Interviewer: The target is the protein component of ribonuclease P from Nautiliaceae, possibly one domain of it. In bacteria, this protein helps an RNA enzyme trim precursor tRNAs. The binder is a nanobody, and residues are numbered sequentially along each chain as shown, not by an antibody scheme.

Target sequence: MSGLNKKEIKDVLKKGKRFYSDNFLLYYLPSDTLKVSPIVSKKISKKAVIRNKIKRRIRYIAYNLLSNGGFAIVAKKDISEYDFEKLYEEFKKLATKIN

Starting nanobody, the first baseline: QVQLVESGGGLVRTGGSLRLSCAASGSTSRRLAFKWYRQAPGLQREWIATIPDRGEIRYASSVEGRFTGSRENEETVYLYLNNLEPEDTAVYYCEVYDFESDRRYWGQGTQVTVSS

The predicted pose of the binder on its target:
Amino acid sequence: MSGLNKKEIKDVLKKGKRFYSDNFLLYYLPSDTLKVSPIVSKKISKKAVIRNKIKRRIRYIAYNLLSNGGFAIVAKKDISEYDFEKLYEEFKKLATKIN
Amino acid sequence: QVQLVESGGGLVRTGGSLRLSCAASGSTSRRLAFKWYRQAPGLQREWIATIPDRGEIRYASSVEGRFTGSRENEETVYLYLNNLEPEDTAVYYCEVYDFESDRRYWGQGTQVTVSS
């Protein structure tokens, strides 16, 4: 399992440091490994296939660019069809603020 | 199901060098990211390096400049340990993340012992 469990998600949302970009809202707590939980609300899309695509894009980008920590990563928009390279570069800039 | 084998550990003197390797097998994915960790007795596991599927290799500040990662191919990565010190003594672990299955896998680890 690569993500946060229920307790860890509650903790990171309540106590975690926040980082913002146009498409992403990150909640962060320190951890000795990398744990990533994408969060995509039904307000972003009612279609599960679209929400799952957004989650896969978030996981790919996060596991490539983040070092360690517990992250809950909220999609602020339906990014399922956005230019991947632009999303990647946006997240890269965001990641530099965390460490 | 992915299986990881770390190798290349051993006993070396202070100032010595080793090459660790991590080979992943059983994955149908060409999209794998690797991480190196180490754990000394009585301490928490420490992240050392990330060899991503895409982008630059990143290192912990404690080893930057002394350790170098590389990717041989989709399934195999190395970690070159240079200028080793006794504090580098630990079991070194490889973790692979498979982007297709959304699963992490850990190896059994390889022991590195640095004598003074």

What does the site look like?

Designer: It is mostly helical. Target residues R56, R59, Y60, Y63, N64, L65, F84, E85 and Y88 lie in helices, L34 lies in a strand, and S2, D32, T33, L66, S67 and N68 lie in loops. The surface therefore mixes aromatic rings with both positive and negative charges. No laboratory measurement enters this discussion: the structures and the outcomes are all computed.

Interviewer: How does the starting nanobody sit on that surface?

Designer: In the model, binder D102 in CDR3 forms a salt bridge with target R59, and binder R54 in CDR2 forms one with target E85. The side chain of binder R58 hydrogen-bonds to the backbone of target N64, L65 and L66. Binder Y97 and F99, both in CDR3, pack against target Y63, and binder D53 hydrogen-bonds to target Y60.

Interviewer: Start in CDR3 with Y97->R. The tyrosine packs against target S2 and Y63. What does arginine do there?

Designer: The variant is a far poorer predicted binder, so the baseline stays. The model cannot place R97 reliably, so no replacement contacts can be named. A likely reason is charge: arginine puts a positive group where an aromatic ring was packing, with target R59 nearby.

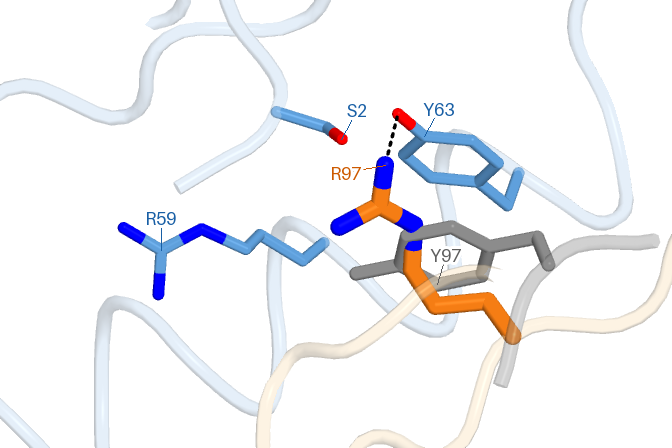
Binder Y97->R beside target S2, R59 and Y63, with the old side chain in gray, the new one in orange and the target's residues in blue. Throughout, dashed lines are the polar contacts of just the one model drawn; the text goes by what most predictions agree on, which may be fewer bonds.

Interviewer: The next variant keeps a ring at that position, Y97->F, and adds R31->D in CDR1, where the arginine packs on target Y60.

Designer: It is predicted to bind worse, and neither replacement is carried forward. Both new side chains are placed too uncertainly for their contacts to be read. Phenylalanine only removes tyrosine's hydroxyl, while aspartate reverses a charge, but this paired test cannot say which change does the harm.

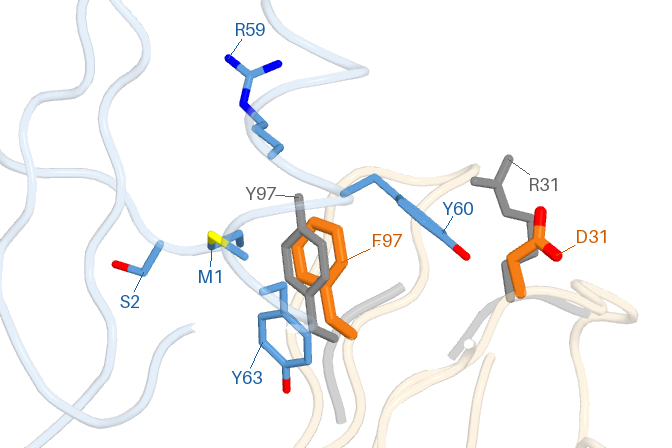
Binder Y97->F and R31->D, with target M1, S2, R59, Y60 and Y63.

Interviewer: Now Y97->F comes with a different partner, R104->P, also in CDR3. Binder R104 packs on target S2, and its side chain hydrogen-bonds to the backbone of target L34.

Designer: Predicted affinity is higher, and this variant becomes the baseline. F97 keeps its packing on target Y63 and adds M1. P104 gives up the arginine's hydrogen bond and packs on M1 instead. Elsewhere, binder K35 gains packing on Y63 and a side-chain hydrogen bond to its backbone, while R54 loses backbone hydrogen bonds to N64 and Y88, and D102 loses one to S2. Better nonpolar packing around Y63 may outweigh those losses, though the two replacements are not separated.

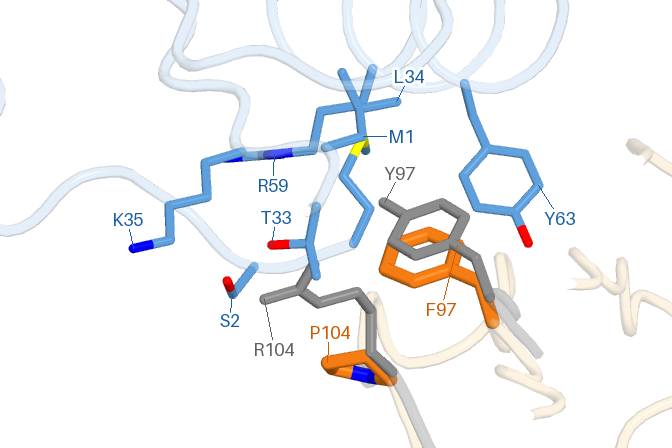
Binder R104->P and Y97->F, with target M1, S2, T33, L34, K35, R59 and Y63.

Interviewer: The neighboring CDR3 residue, R103, has no steady contact with the target. What about R103->Q?

Designer: Predicted affinity is about the same, so the baseline is kept. Q103 makes no steady contact either, and the only gain is binder W47 packing on target N68. A side chain that does not engage the target plausibly has little to lose when its charge is removed.

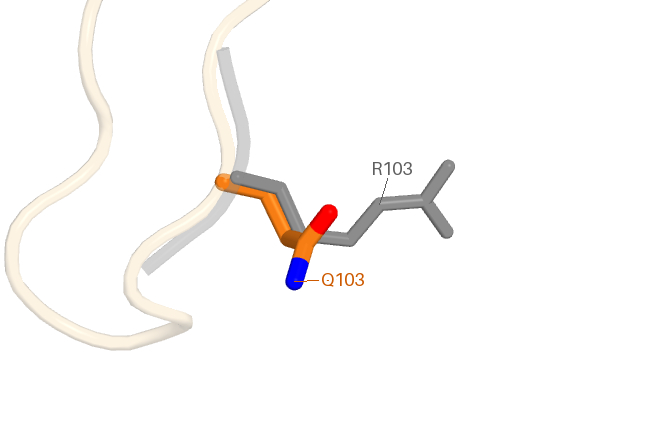
Binder R103->Q, with no target residue close enough to be drawn.

Interviewer: Then two CDR3 aromatics change together: F97->P and F99->G. Binder F97 packs on target M1 and Y63, and F99 on Y60 and Y63.

Designer: The calculation strongly disfavors this variant, and both phenylalanines stay. Neither new residue has a dependable position in the model. The pair removes two aromatic side chains from a patch containing Y60 and Y63, so lost packing is a reasonable explanation, but the share due to each replacement is unknown.

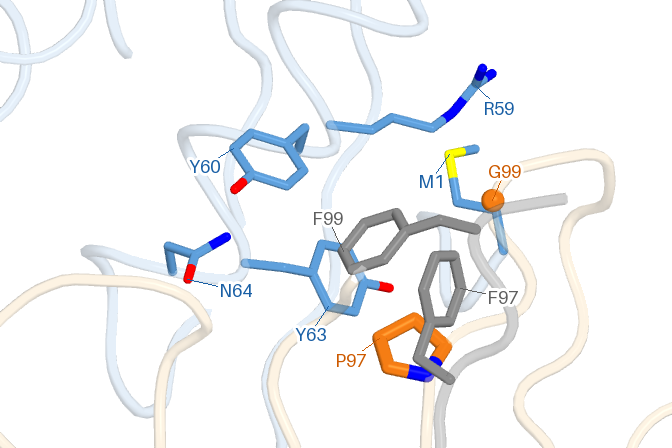
Binder F99->G and F97->P, with target M1, R59, Y60, Y63 and N64.

Interviewer: What if position 99 keeps its ring and gains a hydroxyl, as in F99->Y alone?

Designer: This is a far better predicted binder and becomes the baseline. Y99 still packs on target Y60, trades Y63 for R56, and makes a hydrogen bond to R56 through its own backbone. Binder W47, R54 and E95 also gain packing on N68, Y88 and Y63, while P104 loses M1. Tyrosine's added polarity may suit a spot beside charged R56, although the new hydrogen bond does not come from the hydroxyl.

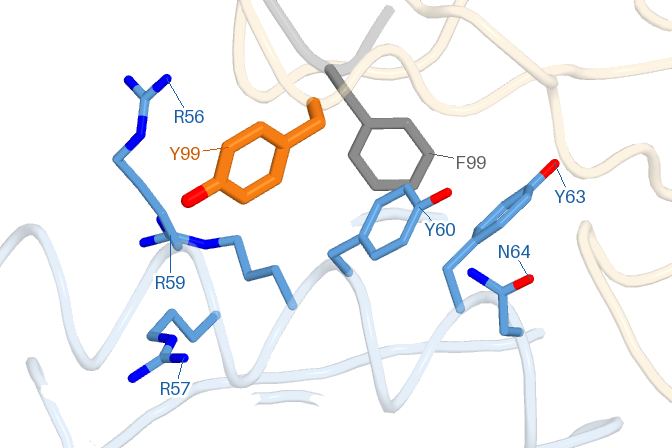
Binder F99->Y, with target R56, R57, R59, Y60, Y63 and N64.

Interviewer: The following variant shrinks that tyrosine, Y99->S, and brings back R31->D in CDR1. In the current baseline, binder R31 has only slight contact with target Y60.

Designer: The pair is predicted to bind better, and both replacements enter the baseline. D31 now packs on Y60, whereas S99 only grazes it and loses the contacts with R56. Binder P104 gains packing on target S2 and Y63, and W106 on T33. Against that, A33 no longer packs on Y63, W47 loses a backbone hydrogen bond with D32, and E95 loses one to the backbone of M1. The contacts do not show which replacement helps, and R31->D was part of a poorer variant earlier, so its effect may depend on its surroundings.

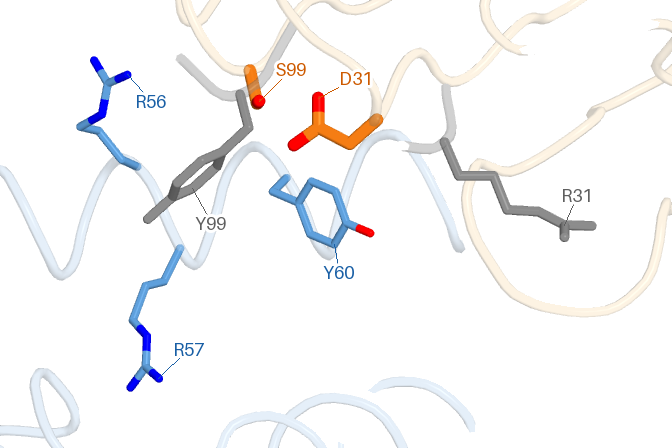
Binder Y99->S and R31->D, with target R56, R57 and Y60.

Interviewer: Two acidic residues are next: D53->M in CDR2 and D102->Y in CDR3. Binder D53 hydrogen-bonds to target Y60 and N64, and D102 forms the salt bridge with R59.

Designer: Predicted affinity is far lower, so both aspartates remain. The model gives neither M53 nor Y102 a trustworthy placement. Neither new side chain carries the negative charge that pairs with R59 or can replace aspartate's polar contacts in kind, which probably contributes, but the test does not divide the blame.

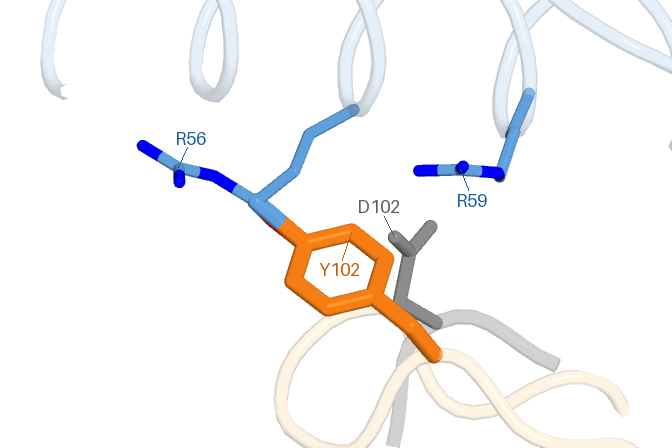
Binder D102->Y, with target R56 and R59.

Interviewer: Does D102->Q, made alone, clarify the role of that charge?

Designer: It does: the variant is disfavored by the calculation, and D102 stays. Q102 still packs on target R56 and hydrogen-bonds to R59, but the salt bridge is gone. Binder A33 and E95 gain contacts with Y63 and M1, while F97 loses packing on Y60 and P104 loses S2 and Y63. The simplest inference is that a neutral side chain cannot replace a negative one facing R59.

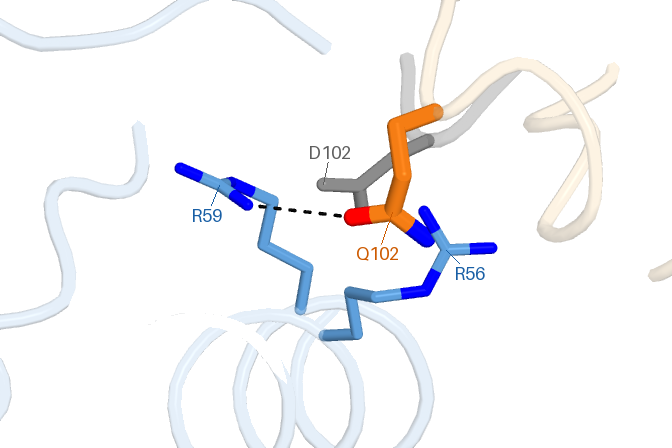
Binder D102->Q, with target R56 and R59.

Interviewer: Back in CDR2, consider T50->F with R58->G. Binder T50 lightly touches target Y63, N64 and L66, while the R58 side chain hydrogen-bonds to the backbone of N64 and L65 and packs on L65.

Designer: This is a far poorer predicted binder, and the baseline is unchanged. The model is unsure where F50 and G58 settle. Glycine has no side chain to supply R58's hydrogen bonds, and phenylalanine is much bulkier than threonine. Either could be costly, and the pair leaves that open.

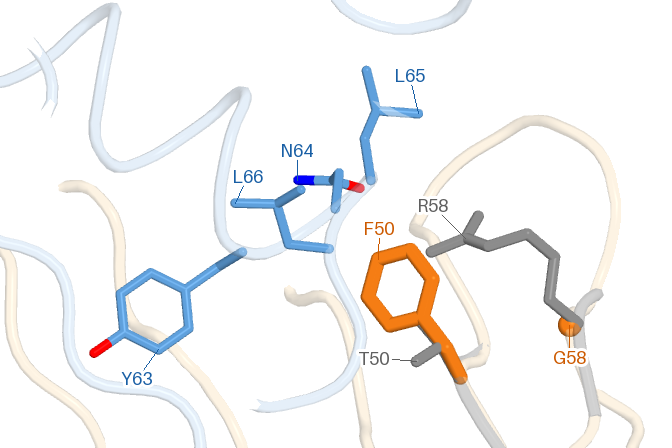
Binder T50->F and R58->G laid onto the earlier design's pose, with target Y63, N64, L65 and L66.

Interviewer: Next, both contacting prolines change: P52->N in CDR2, which sits on target N64, and P104->Y in CDR3, which sits on S2 and Y63.

Designer: The variant is predicted to bind worse, so both prolines are retained. N52 keeps its packing on N64 and even adds a side-chain hydrogen bond to that residue's backbone. Y104 holds Y63 but exchanges S2 for M1. Meanwhile, binder D31 loses Y60, R54 loses a backbone hydrogen bond to Y88, and W106 loses T33. Those scattered losses may outweigh the local gain, but neither replacement can be singled out.

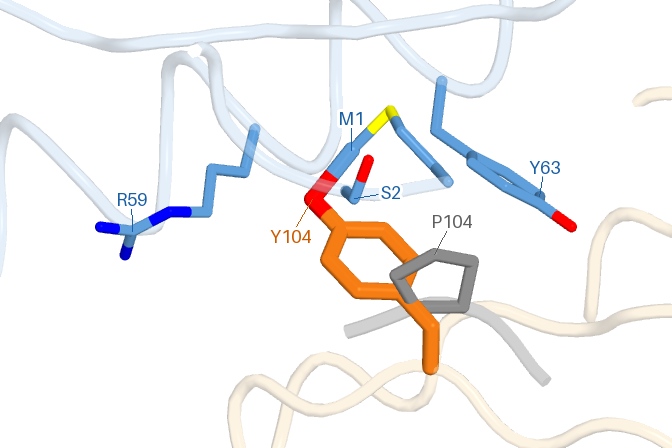
Binder P104->Y, with target M1, S2, R59 and Y63.

Interviewer: R54->K keeps a positive charge in CDR2. Binder R54 pairs with target E85 and packs on Y60, F84 and Y88.

Designer: There is no real change in predicted affinity, and R54 stays. K54 preserves the salt bridge with E85 and the backbone hydrogen bond to Y88, though the packing on the three aromatics is no longer seen. Retaining the positive charge opposite E85 probably accounts for the tolerance.

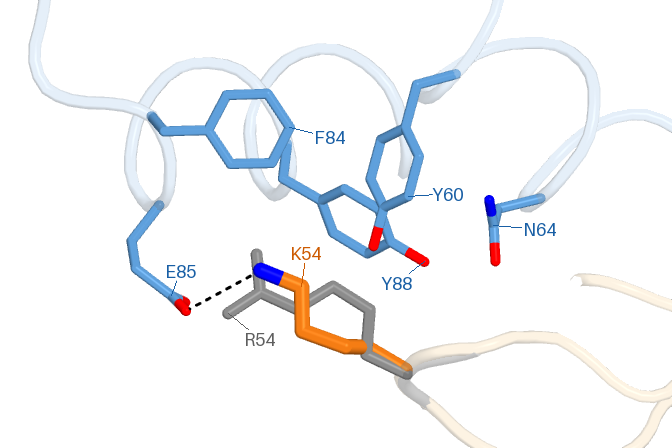
Binder R54->K, with target Y60, N64, F84, E85 and Y88.

Interviewer: What about E100->D, a shorter acid at a CDR3 position without a steady target contact?

Designer: The calculation rates it level with the baseline, which is kept. D100 gains a hydrogen bond to target R56 through its backbone, yet this brings no predicted benefit. The negative charge is unchanged, so a small effect is unsurprising.

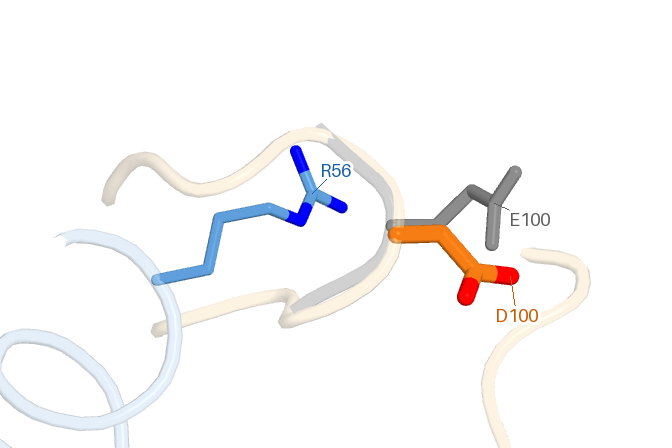
Binder E100->D, with target R56.

Interviewer: Now D53->S in CDR2 is paired with P104->A in CDR3. The aspartate bonds to target Y60 and N64, and the proline packs on S2 and Y63.

Designer: Predicted affinity barely moves, and neither replacement is adopted. S53 keeps hydrogen bonds to both Y60 and N64, whereas A104 packs only on M1. Binder W106 loses T33, but A33 gains Y63, and E95 gains hydrogen bonds to M1 and Y63. Serine is still polar, which fits its retained bonds.

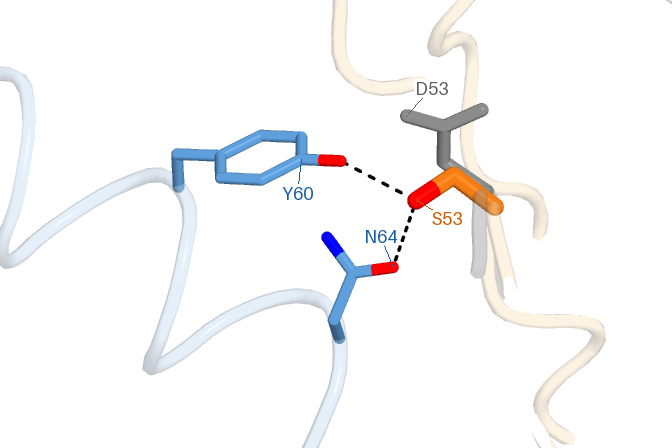
Binder D53->S, with target Y60 and N64.

Interviewer: And D53->S without the change at 104?

Designer: It too is predicted to bind about as well as the baseline, which remains in place. S53 makes the same hydrogen bonds to target Y60 and N64, so a small polar side chain seems sufficient here. P104, though unaltered, loses its packing on S2 and Y63, and W106 loses T33, while A33, W47 and E95 gain contacts with Y63, D32 and M1.

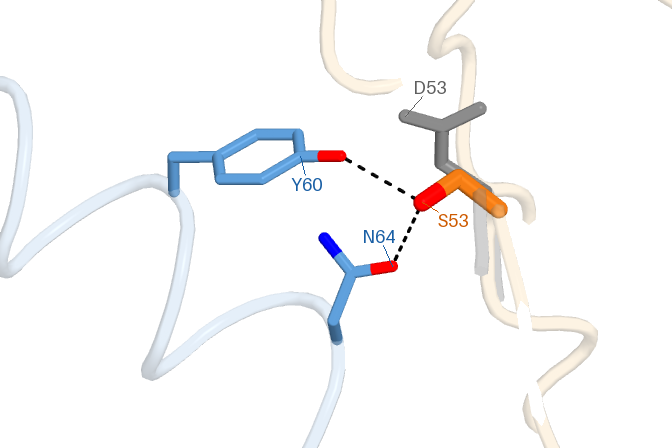
Binder D53->S as a single replacement, with target Y60 and N64.

Interviewer: The next pair in CDR3 is F97->L with E100->W. Binder F97 packs on target R59, Y60 and Y63, and E100 has no steady contact.

Designer: The result is a predicted tie, and the baseline stands. L97 still packs on Y60 and Y63, and W100 only brushes R56. D31 and L32 gain backbone hydrogen bonds to Y60, while Y37, W47 and D102 each lose a packing contact. Leucine is nonpolar like phenylalanine, which may explain why the packing largely survives, though an effect from W100 could be masking a small cost.

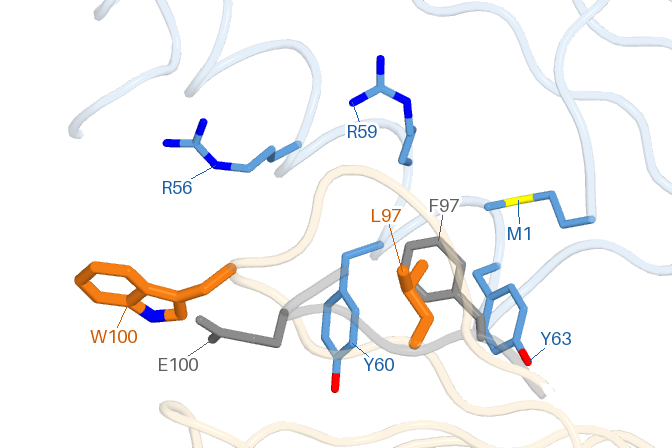
Binder F97->L and E100->W, with target M1, R59, R56, Y60 and Y63.

Interviewer: P52->G now tests the CDR2 proline alone. What happens to its packing on target N64?

Designer: Predicted affinity is lower, so P52 is kept. G52 hardly contacts N64, and binder R54 loses its backbone hydrogen bond to Y88. New contacts from A33 to N64 and from E56 to L65 and Y88 do not make up the difference. Glycine's missing side chain plausibly leaves too little to pack with.

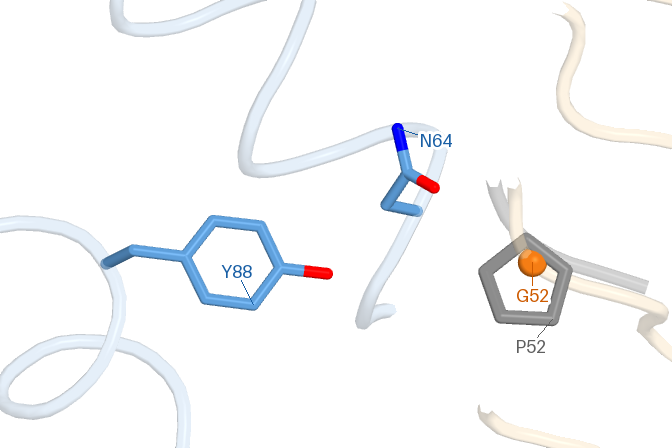
Binder P52->G, with target N64 and Y88.

Interviewer: Finally, P104->I puts a larger nonpolar residue against target S2 and Y63.

Designer: It is predicted to bind far worse, and P104 stays. I104 packs on the same two target residues as proline, with no other contact change noted. The contacts therefore do not explain the drop.

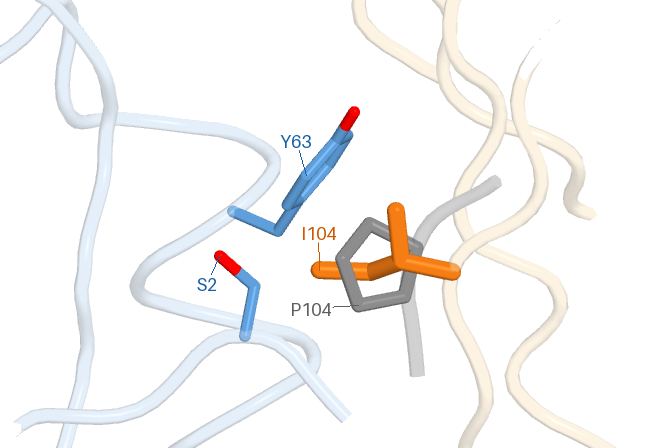
Binder P104->I, with target S2 and Y63.

Interviewer: Which design is the overall best, then?

Designer: It is the baseline set by Y99->S with R31->D. Relative to the start, it carries R31->D, Y97->F, F99->S and R104->P, and its predicted affinity is far higher.

Final nanobody: QVQLVESGGGLVRTGGSLRLSCAASGSTSRDLAFKWYRQAPGLQREWIATIPDRGEIRYASSVEGRFTGSRENEETVYLYLNNLEPEDTAVYYCEVFDSESDRPYWGQGTQVTVSS

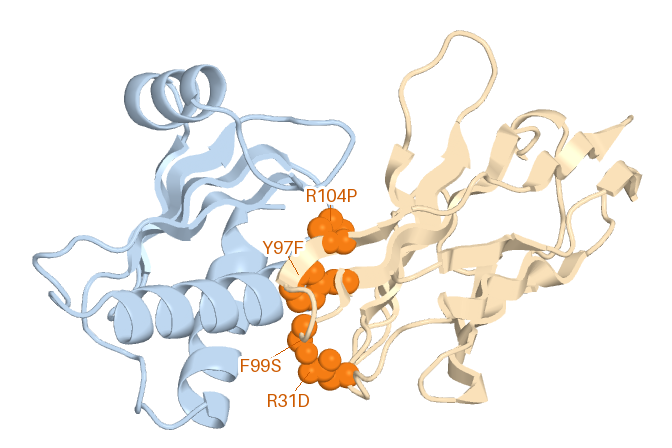
The whole final complex, with the target in pale blue, the binder in pale orange and the side chains that differ from the start as orange spheres.

Interviewer: What does this target want from a binder?

Designer: The predictions favor a negative charge at binder position 102, facing target R59: glutamine alone is worse, even with a hydrogen bond. They also favor a positive charge at 54, facing E85, where arginine and lysine are equivalent. Position 53 needs a small polar residue for Y60 and N64, and aspartate or serine will do.

Position 97 suits a nonpolar side chain against Y60 and Y63. Phenylalanine serves well and leucine appears tolerated, while arginine is strongly disfavored. Position 52 favors proline over glycine against N64. Position 104 accepts proline, and apparently alanine, but not isoleucine; tyrosine is doubtful, having been tested only in a pair.

Interviewer: Where should a reader be more cautious?

Designer: At 99, tyrosine clearly improves on phenylalanine in the predictions, and serine does better still, but only alongside R31->D. Aspartate at 31 has mixed results, always in pairs. Keeping R58 for the backbone of N64 and L65 looks prudent, though its loss was tested only with T50->F. Positions 100 and 103 seem permissive.

The changes to avoid are losing the charge at 102, placing a positive charge at 97, and removing the side chain at 52. Contact lists alone are an imperfect guide, as P104->I shows, and whether any of these designs truly binds remains unknown.